Mutating an antibody against ribosomal protein uS9

The target is bacterial small ribosomal subunit protein uS9: MAVQYYEGIGRRKCATARVRILSGSGNFIVNDKNLGDYFTRFGDQETILAPFDATGETRSQYDVSVLVNGGGVTGQTDAVQLGLARAFVKMNSDYISVLRKAKLVTRDPRVKERKKPGLKRARKAPTYTKR

The starting antibody Fv, numbered sequentially along each chain, is: VH: EVQLQQSGPELVKPGASVKMSCKASGYTFTTYRMHWVKQKPGQGLEWIGYIKPLNDDIKYNEKFKGKATLTSDKSSSTAYMELSSLTSEDSAVYYCARYGLNDYWGQGTLVTVSA VL: DIVMTQSPATLSVTPGDRVSLSCRASQSIKDFLHWYRQKSHESPRLLIKYASLLASGIPSRFSGSGSGSDFTLSINSVEPEDVGVYYCQNDKKTPYTFGSGTKLEIK

Predicted structure:
Amino acid sequence: MAVQYYEGIGRRKCATARVRILSGSGNFIVNDKNLGDYFTRFGDQETILAPFDATGETRSQYDVSVLVNGGGVTGQTDAVQLGLARAFVKMNSDYISVLRKAKLVTRDPRVKERKKPGLKRARKAPTYTKR
Amino acid sequence: EVQLQQSGPELVKPGASVKMSCKASGYTFTTYRMHWVKQKPGQGLEWIGYIKPLNDDIKYNEKFKGKATLTSDKSSSTAYMELSSLTSEDSAVYYCARYGLNDYWGQGTLVTVSA
Amino acid sequence: DIVMTQSPATLSVTPGDRVSLSCRASQSIKDFLHWYRQKSHESPRLLIKYASLLASGIPSRFSGSGSGSDFTLSINSVEPEDVGVYYCQNDKKTPYTFGSGTKLEIK
Repeated sequence: MAVQYYEGIGRRKCATARVRILSGSGNFIVNDKNLGDYFTRFGDQETILAPFDATGETRSQYDVSVLVNGGGVTGQTDAVQLGLARAFVKMNSDYISVLRKAKLVTRDPRVKERKKPGLKRARKAPTYTKR
Repeated sequence: EVQLQQSGPELVKPGASVKMSCKASGYTFTTYRMHWVKQKPGQGLEWIGYIKPLNDDIKYNEKFKGKATLTSDKSSSTAYMELSSLTSEDSAVYYCARYGLNDYWGQGTLVTVSA
Repeated sequence: DIVMTQSPATLSVTPGDRVSLSCRASQSIKDFLHWYRQKSHESPRLLIKYASLLASGIPSRFSGSGSGSDFTLSINSVEPEDVGVYYCQNDKKTPYTFGSGTKLEIK
């Protein structure tokens, strides 16, 4: 059985984070380390976990994997937060409004593709494949 | 600032029902779970259940199924709990709480069941 | 149901003491453990989220440790305002059970 996941990409300053969410048991892995082992500064984990808080999703029902590089620690925490928020929007589009109100998600500035003429209202681009 | 304002104390007779309210302000009501917690006088805390108004996701502690009914009204940002078939065991303070990285708790609603 | 066992039931201390409160879960709950303090006639207040994350506005003398089934709340220098009942809560799966509490008193 293939495991379905939702992926969000977050960029802040020089940091880039690829965040993947799937049904699970509460594991949160960043660059092969537990969240608290990778981000150790006061407030870092709260910043990263804010999308769970804003959507009301229960952390213990999901596994999260993060690959993050570049930037400093503050840039990386912000990139991971944005990636996680974007993954939640792909998982459930009803979350986009609450995440925007909480200022946890913005439009992806790298999306240059527009709706093609003649299409019905388009959904967001496919999760991790570019077209 | 997040605030949870609960309805006032209730004095009720055994066998009756009571419906209490928890009015939320200062955050997006619909996406957060609202939890309900019981505390009998001088005793510990007991989790009753939660409701997430966005999609009507409701979970009960099995002990309270049939006793408590959780509902919400999105337009007024108010969560409700109704307790049915009241007995003296239901006499307690009942809290609503919005859990998250920071918790917010209501002030509690005292229910006294007296013959 | 996950049973949360707290010890001791009552802890009497002198201001300035370092104290540790124990919470044990009947099965592994990873880091899905939260600590609350309830002062007399008040609502509970979150101290520690996910075993070790200090909640906003909580003094740094509070800290939490542990994972799996054994958890500790530490206060490195008790102040008179810390009097109250301390509860741990499982957040791993429903029902989100509380421990029976530890009452902290000043001698």

Every structure and binding outcome here comes from computation, and none from measurement.

What happens when the first candidate changes K to N at heavy position 52?

Prediction: Computed binding goes down sharply. Heavy K52 hydrogen bonds to target Y95, and with asparagine there the antibody cannot be placed reliably on the target. A short, neutral side chain may lack the reach or charge this spot needs. The starting design remains the incumbent, the best so far and the base for the next candidate.

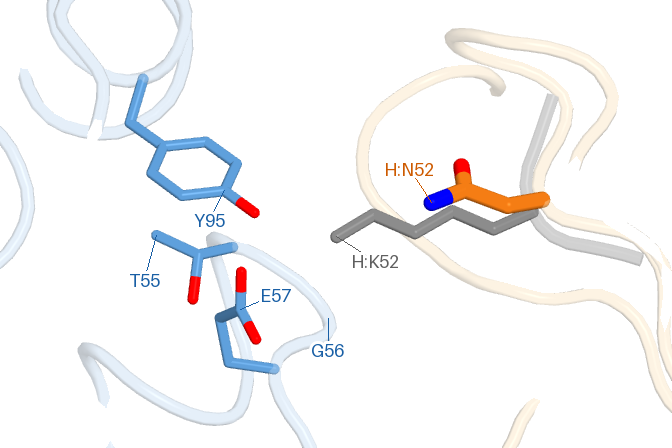
K to N at heavy position 52, overlaid on the earlier pose, with the old side chain gray, the new one orange and target T55, G56, E57 and Y95 blue. Dashes in these pictures mark polar contacts in a single prediction; some don't hold up in repeat predictions, and the text doesn't count them.

What about R to Q at heavy position 33, together with Y to T at light position 50?

Prediction: The pair is a predicted loss and is dropped. Heavy Q33 keeps arginine's hydrogen bond to target T58 but loses the one to the G56 backbone. Light Y50 rests against target L49 and R59, whereas threonine only grazes R59, and light L53 loses touch with target Q45. Either mutation could be responsible.

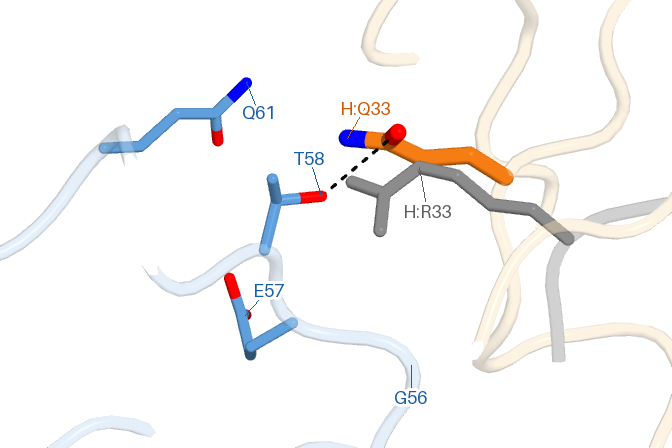
R to Q at heavy position 33, with target G56, E57, T58 and Q61.

How does Y to T at light position 50 fare alone?

Prediction: It is predicted to be harmful, so tyrosine stays. The ring's packing again disappears, and so do the contacts of heavy L101 with target L49 and light L53 with target Q45. A new hydrogen bond from light Y96 to target Q61 does not compensate. The broad ring probably supports a patch that threonine is too small to fill.

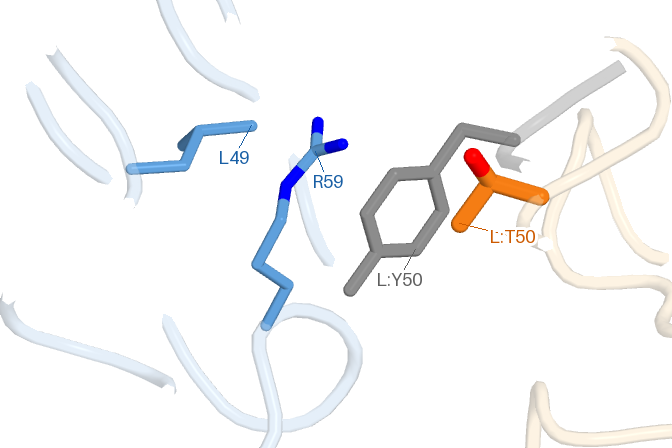
Y to T at light position 50, with target L49 and R59.

What does R to D at heavy position 33 do?

Prediction: It brings a large predicted loss, and the incumbent stands. Arginine hydrogen bonds to target G56 and T58, while the aspartate candidate has no dependable pose to inspect. One plausible cause is repulsion between the new negative charge and nearby target E57.

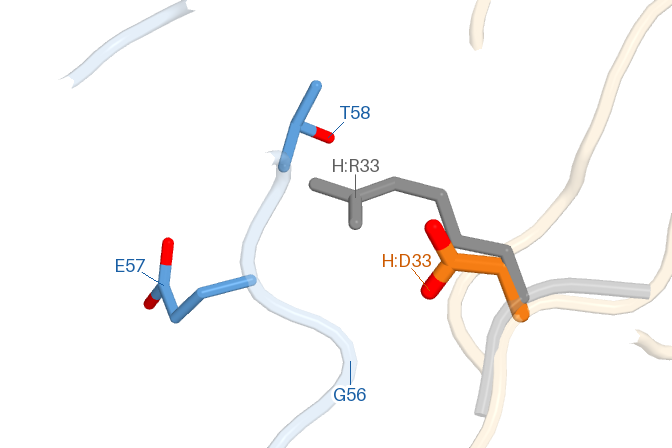
R to D at heavy position 33, overlaid on the earlier pose, with target G56, E57 and T58.

What if the heavy chain takes T to V at position 31 and K to R at position 52?

Prediction: Computed binding goes up, and this candidate becomes the incumbent. Heavy R52 keeps the hydrogen bond to target Y95, adds one to the T55 backbone and forms a salt bridge with E57. Arginine's wide, charged tip is well suited to engaging several partners at once. Heavy V31 still leans on target T55 but has no hydroxyl for threonine's bond to the A54 backbone. Elsewhere, light L53 meets target E46 and light K92 bonds to the target S25 backbone, while heavy R98 loses its salt bridge to target D53. The gain belongs to the pair.

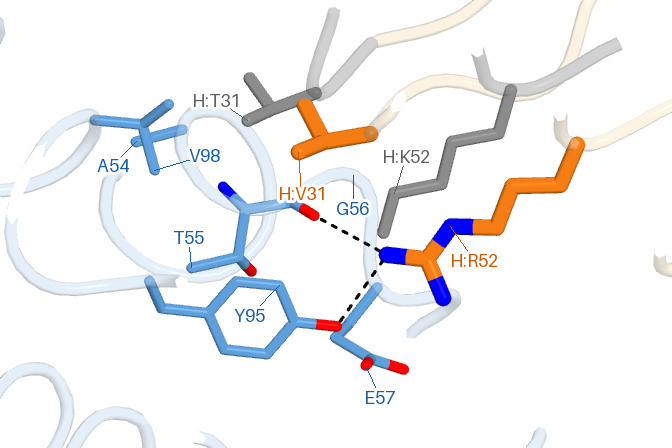
T to V at heavy position 31 and K to R at heavy position 52, with target A54, T55, G56, E57, Y95 and V98.

How about L to K at light position 53?

Prediction: Computed binding goes down, and leucine stays. Light L53 lies against target Q45 and E46, but lysine only brushes E46 despite their opposite charges. Heavy Y32 also lets go of target D53, and heavy R33 trades its bond to target T58 for a salt bridge with E57. Leucine's snug fit seems worth more here than a complementary charge.

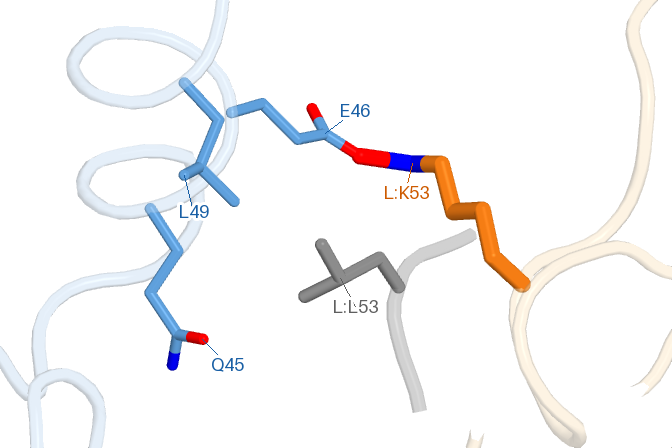
L to K at light position 53, with target Q45, E46 and L49.

What follows from Y to F at heavy position 32 plus R to F at heavy position 33?

Prediction: The pair is predicted to be very harmful and is discarded. Both rings touch the target, but neither can replace the hydrogen bonds from heavy Y32 to the target D53 and A54 backbones, or from heavy R33 to target G56 and T58. Light chain packing against target L49 and E46 also slips. Removing polar groups from both neighbors at once may be too much, though their separate effects are unknown.

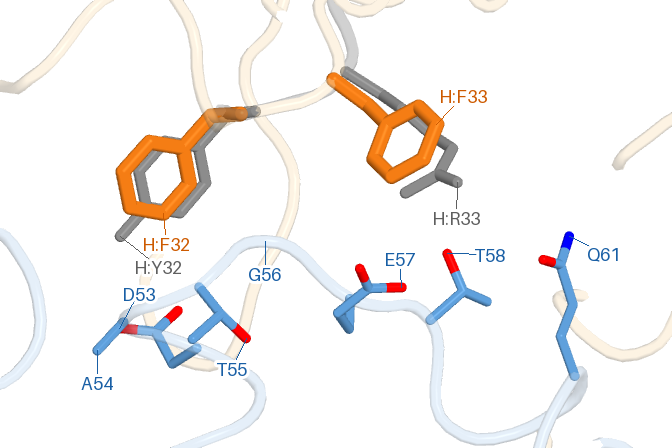
Y to F at heavy position 32 and R to F at heavy position 33, with target D53 through T58 and Q61.

Does L to Y at light position 54 change anything?

Prediction: Computed binding stays about level, and the incumbent is kept. Leucine hardly reaches target E46, while the larger tyrosine settles against target F42. That contact may be offset by lost packing between heavy Y32 and target D53, and between heavy L101 and target L49.

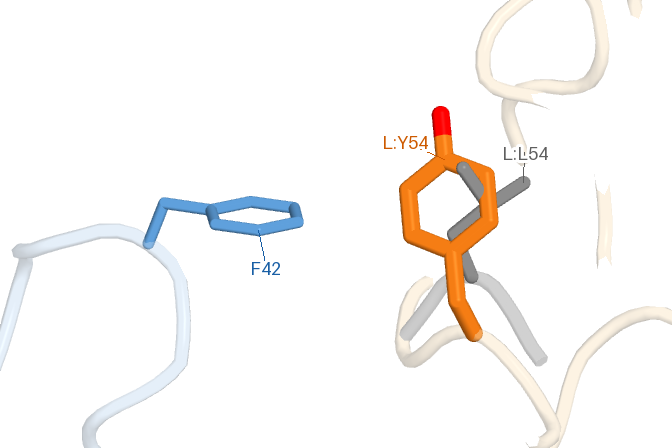
L to Y at light position 54, with target F42.

What is the effect of Y to D at light position 96?

Prediction: It is predicted to be helpful, and light D96 joins the incumbent. Tyrosine only skims target T58, and aspartate makes no lasting contact with the target. The contacts do not explain this gain.

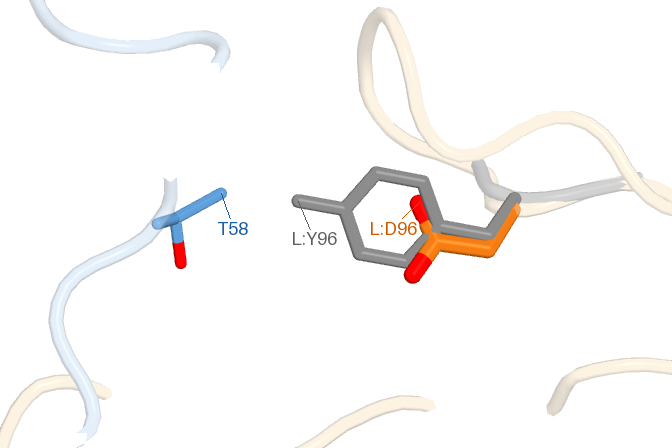
Y to D at light position 96, with target T58.

What if G to H at heavy position 100 accompanies L to Y at light position 54?

Prediction: The result is a predicted loss, so neither is kept. Heavy G100 lightly touches target D53, whereas histidine finds no stable partner, and light Y54 only grazes target F42 and E46. Heavy Y32 and L101 lose their hydrogen bonds to target D53, and heavy L101 leaves target L49. Since the light mutation is harmless alone in an earlier incumbent, suspicion falls on histidine: the loop may need glycine's small size or flexibility.

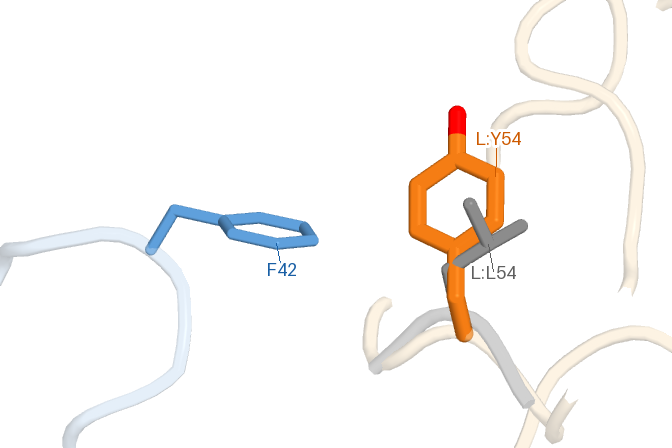
L to Y at light position 54, with target F42.

How does R to Y at heavy position 33 compare with the incumbent?

Prediction: It is predicted to be harmless but no improvement, so arginine remains. Hydrogen bonds to target G56 and T58 give way to glancing contacts with those residues and Q61, and the light D91 backbone loses a bond to target S60. Arginine's particular bonds appear dispensable, which fits the idea that aspartate's trouble is its charge.

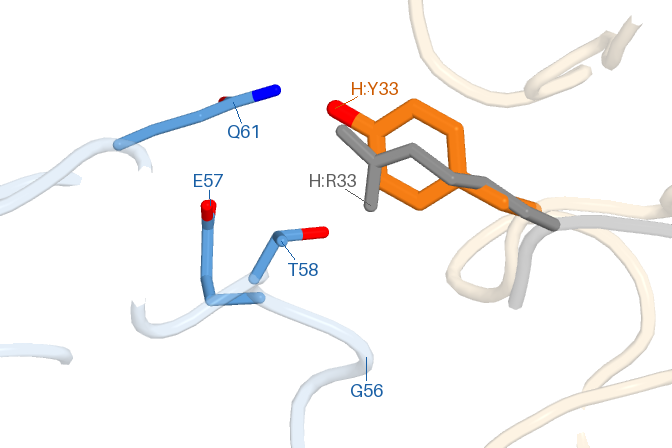
R to Y at heavy position 33, with target G56, E57, T58 and Q61.

What comes of Y to H at heavy position 32 with K to Q at light position 30?

Prediction: This is a predicted gain, and both mutations are carried forward. Heavy H32 still sits against target G56 but lacks tyrosine's bonds to the D53 and A54 backbones. Light Q30 gives up lysine's hydrogen bonds to target S25 and N27, keeping only faint contact with that loop. Heavy L101 gains packing against target E46, which may help, but the contacts explain the result poorly and neither mutation can claim it alone.

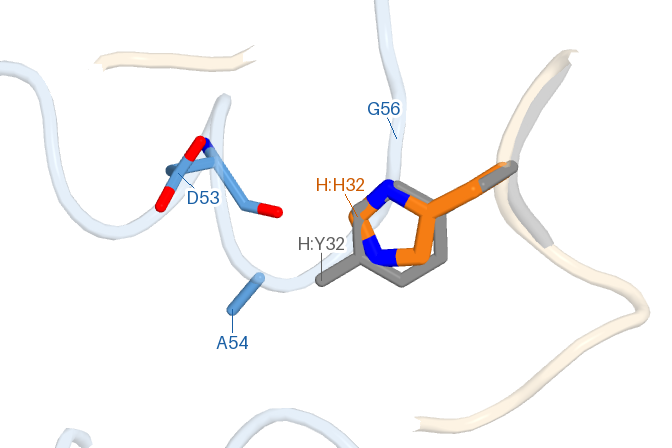
Y to H at heavy position 32, with target D53, A54 and G56.

And R to K at heavy position 33?

Prediction: Computed binding is essentially unchanged, and the incumbent holds. Lysine retains the positive charge and the hydrogen bond to target T58, while losing the bond to the G56 backbone. Once more, that backbone bond seems optional.

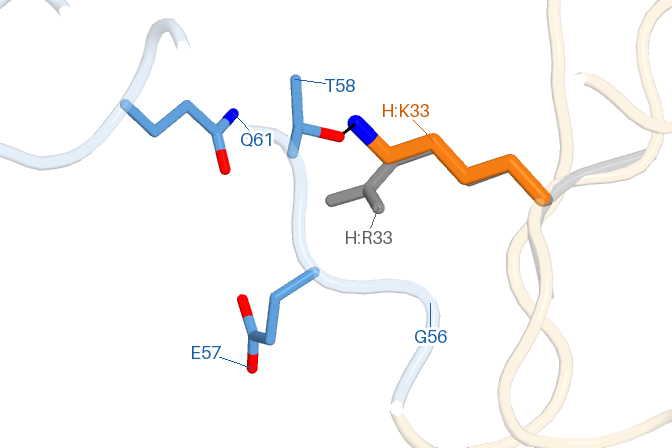
R to K at heavy position 33, with target G56, E57, T58 and Q61.

What if the light chain takes D to G at position 31 and L to Y at position 53?

Prediction: Computed binding goes down, and the candidate is set aside. Glycine removes the salt bridge from light D31 to target R59, and tyrosine fails to reproduce light L53's packing against target Q45 and E46. Neither new residue holds a contact, although heavy R98 regains its salt bridge with target D53. The cost could come from the lost charge pair, the lost packing or both.

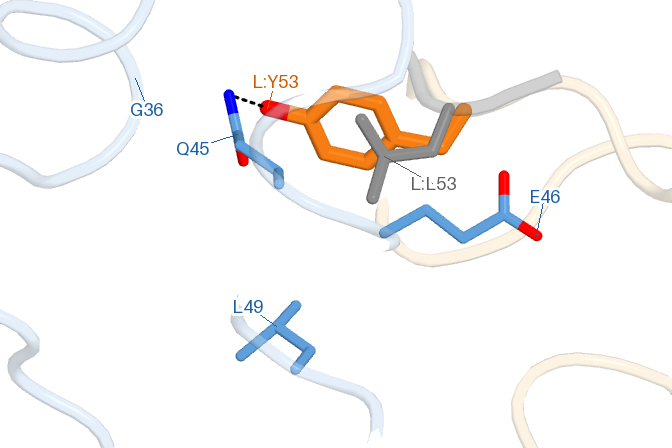
L to Y at light position 53, with target G36, Q45, E46 and L49.

How do V to L at heavy position 31 and R to K at heavy position 52 work together?

Prediction: They are predicted to be neutral, leaving the incumbent in place. Heavy L31 keeps valine's contact with target V98 and swaps T55 for Y95. Heavy K52 makes only weak contacts where arginine bonds to target T55, E57 and Y95. Among other shifts, heavy R98 pairs with target D53 and light Q30 bonds to target N27, which may help balance the losses.

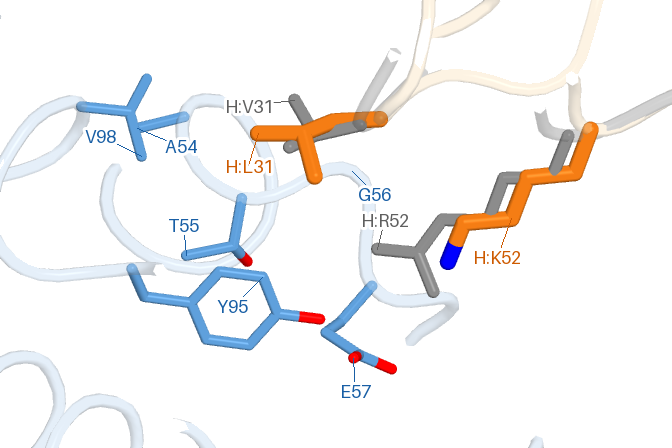
V to L at heavy position 31 and R to K at heavy position 52, with target A54, T55, G56, E57, Y95 and V98.

What about G to H at heavy position 100 alongside Q to S at light position 30?

Prediction: The combination is predicted to be harmful and is not adopted. The old residues touch the target faintly, and the new ones have no persistent contact. Heavy L101 loses its packing against target E46 and its backbone bond to D53, and light Y50 leaves target L49. New polar contacts to target D53 and E46 do not make up the difference. Both candidates with heavy H100 disturb its neighbor L101, suggesting a shared cause, though histidine is not tested alone.

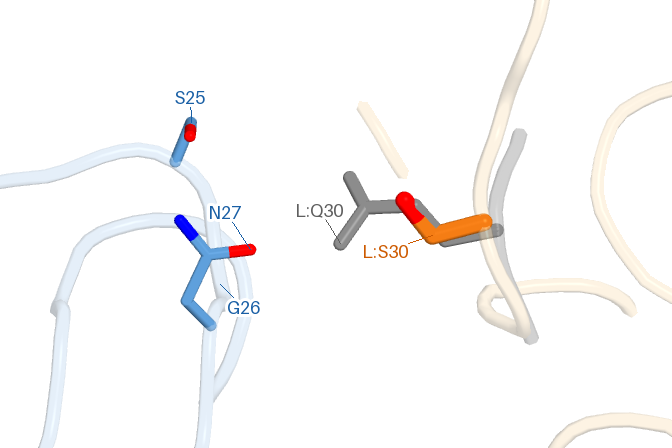
Q to S at light position 30, with target S25, G26 and N27.

What happens with V to A at heavy position 31 and R to H at heavy position 52?

Prediction: Computed binding goes down steeply, and the incumbent stays. Valine's packing against target T55 and V98 shrinks to alanine's slight touch on A54, T55 and G56. Histidine replaces none of arginine's bonds to target T55, E57 and Y95. Both side chains are shorter, so lost reach is a likely cause.

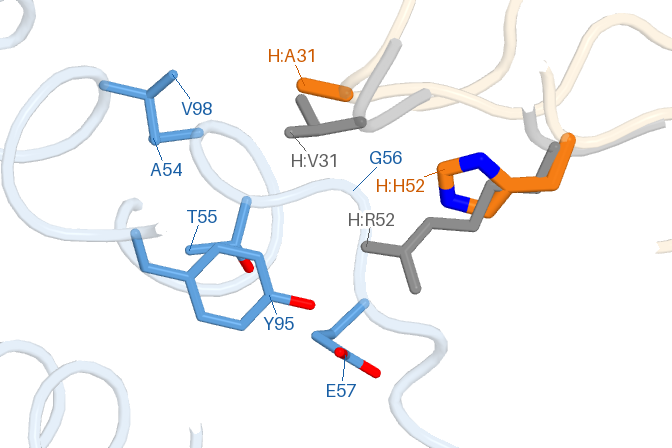
V to A at heavy position 31 and R to H at heavy position 52, with target A54, T55, G56, E57, Y95 and V98.

The best design overall is a large predicted gain over the start, with a confidently modelled interface. Its heavy chain carries T to V at position 31, Y to H at position 32 and K to R at position 52. Its light chain carries K to Q at position 30 and Y to D at position 96.

Its sequence is: VH: EVQLQQSGPELVKPGASVKMSCKASGYTFTVHRMHWVKQKPGQGLEWIGYIRPLNDDIKYNEKFKGKATLTSDKSSSTAYMELSSLTSEDSAVYYCARYGLNDYWGQGTLVTVSA VL: DIVMTQSPATLSVTPGDRVSLSCRASQSIQDFLHWYRQKSHESPRLLIKYASLLASGIPSRFSGSGSGSDFTLSINSVEPEDVGVYYCQNDKKTPDTFGSGTKLEIK

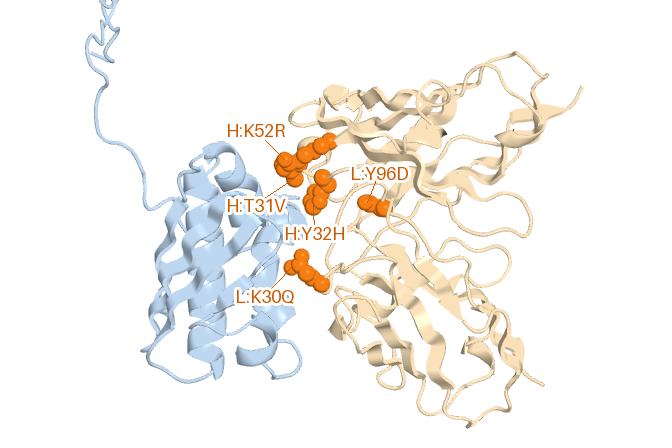
The final complex, with the target pale blue, the antibody pale orange and side chains that differ from the start as orange spheres.

So what does uS9 want from a binder? On the heavy chain, the predictions favor a long, positive side chain at position 52, facing target T55, E57 and Y95. Arginine is the best connected, though lysine paired with heavy L31 does about as well. Heavy T28 and a nonpolar residue at heavy position 31 cover target V98, while heavy H32 rests on target G56. Heavy position 33 accepts R, K or Y. Heavy L101 lies across target E46, L49 and D53, apparently helped by the glycine before it.

On the light chain, the predictions favor tyrosine at position 50 against target L49 and R59, and leucine at position 53 against target Q45 and E46. Light D31 supplies a salt bridge to target R59. Light F32 contacts target G26, R59 and S60, and light K92 bonds to the target S25 backbone, though neither is varied. Light D96 is favored without a direct contact, and light Q30 in combination with heavy H32.

The predictions argue against aspartate at heavy position 33, shorter residues at heavy position 52, threonine at light position 50 and lysine at light position 53. With less certainty about the individual mutations, they also disfavor phenylalanine at both heavy positions 32 and 33, histidine at heavy position 100, and light G31 with light Y53.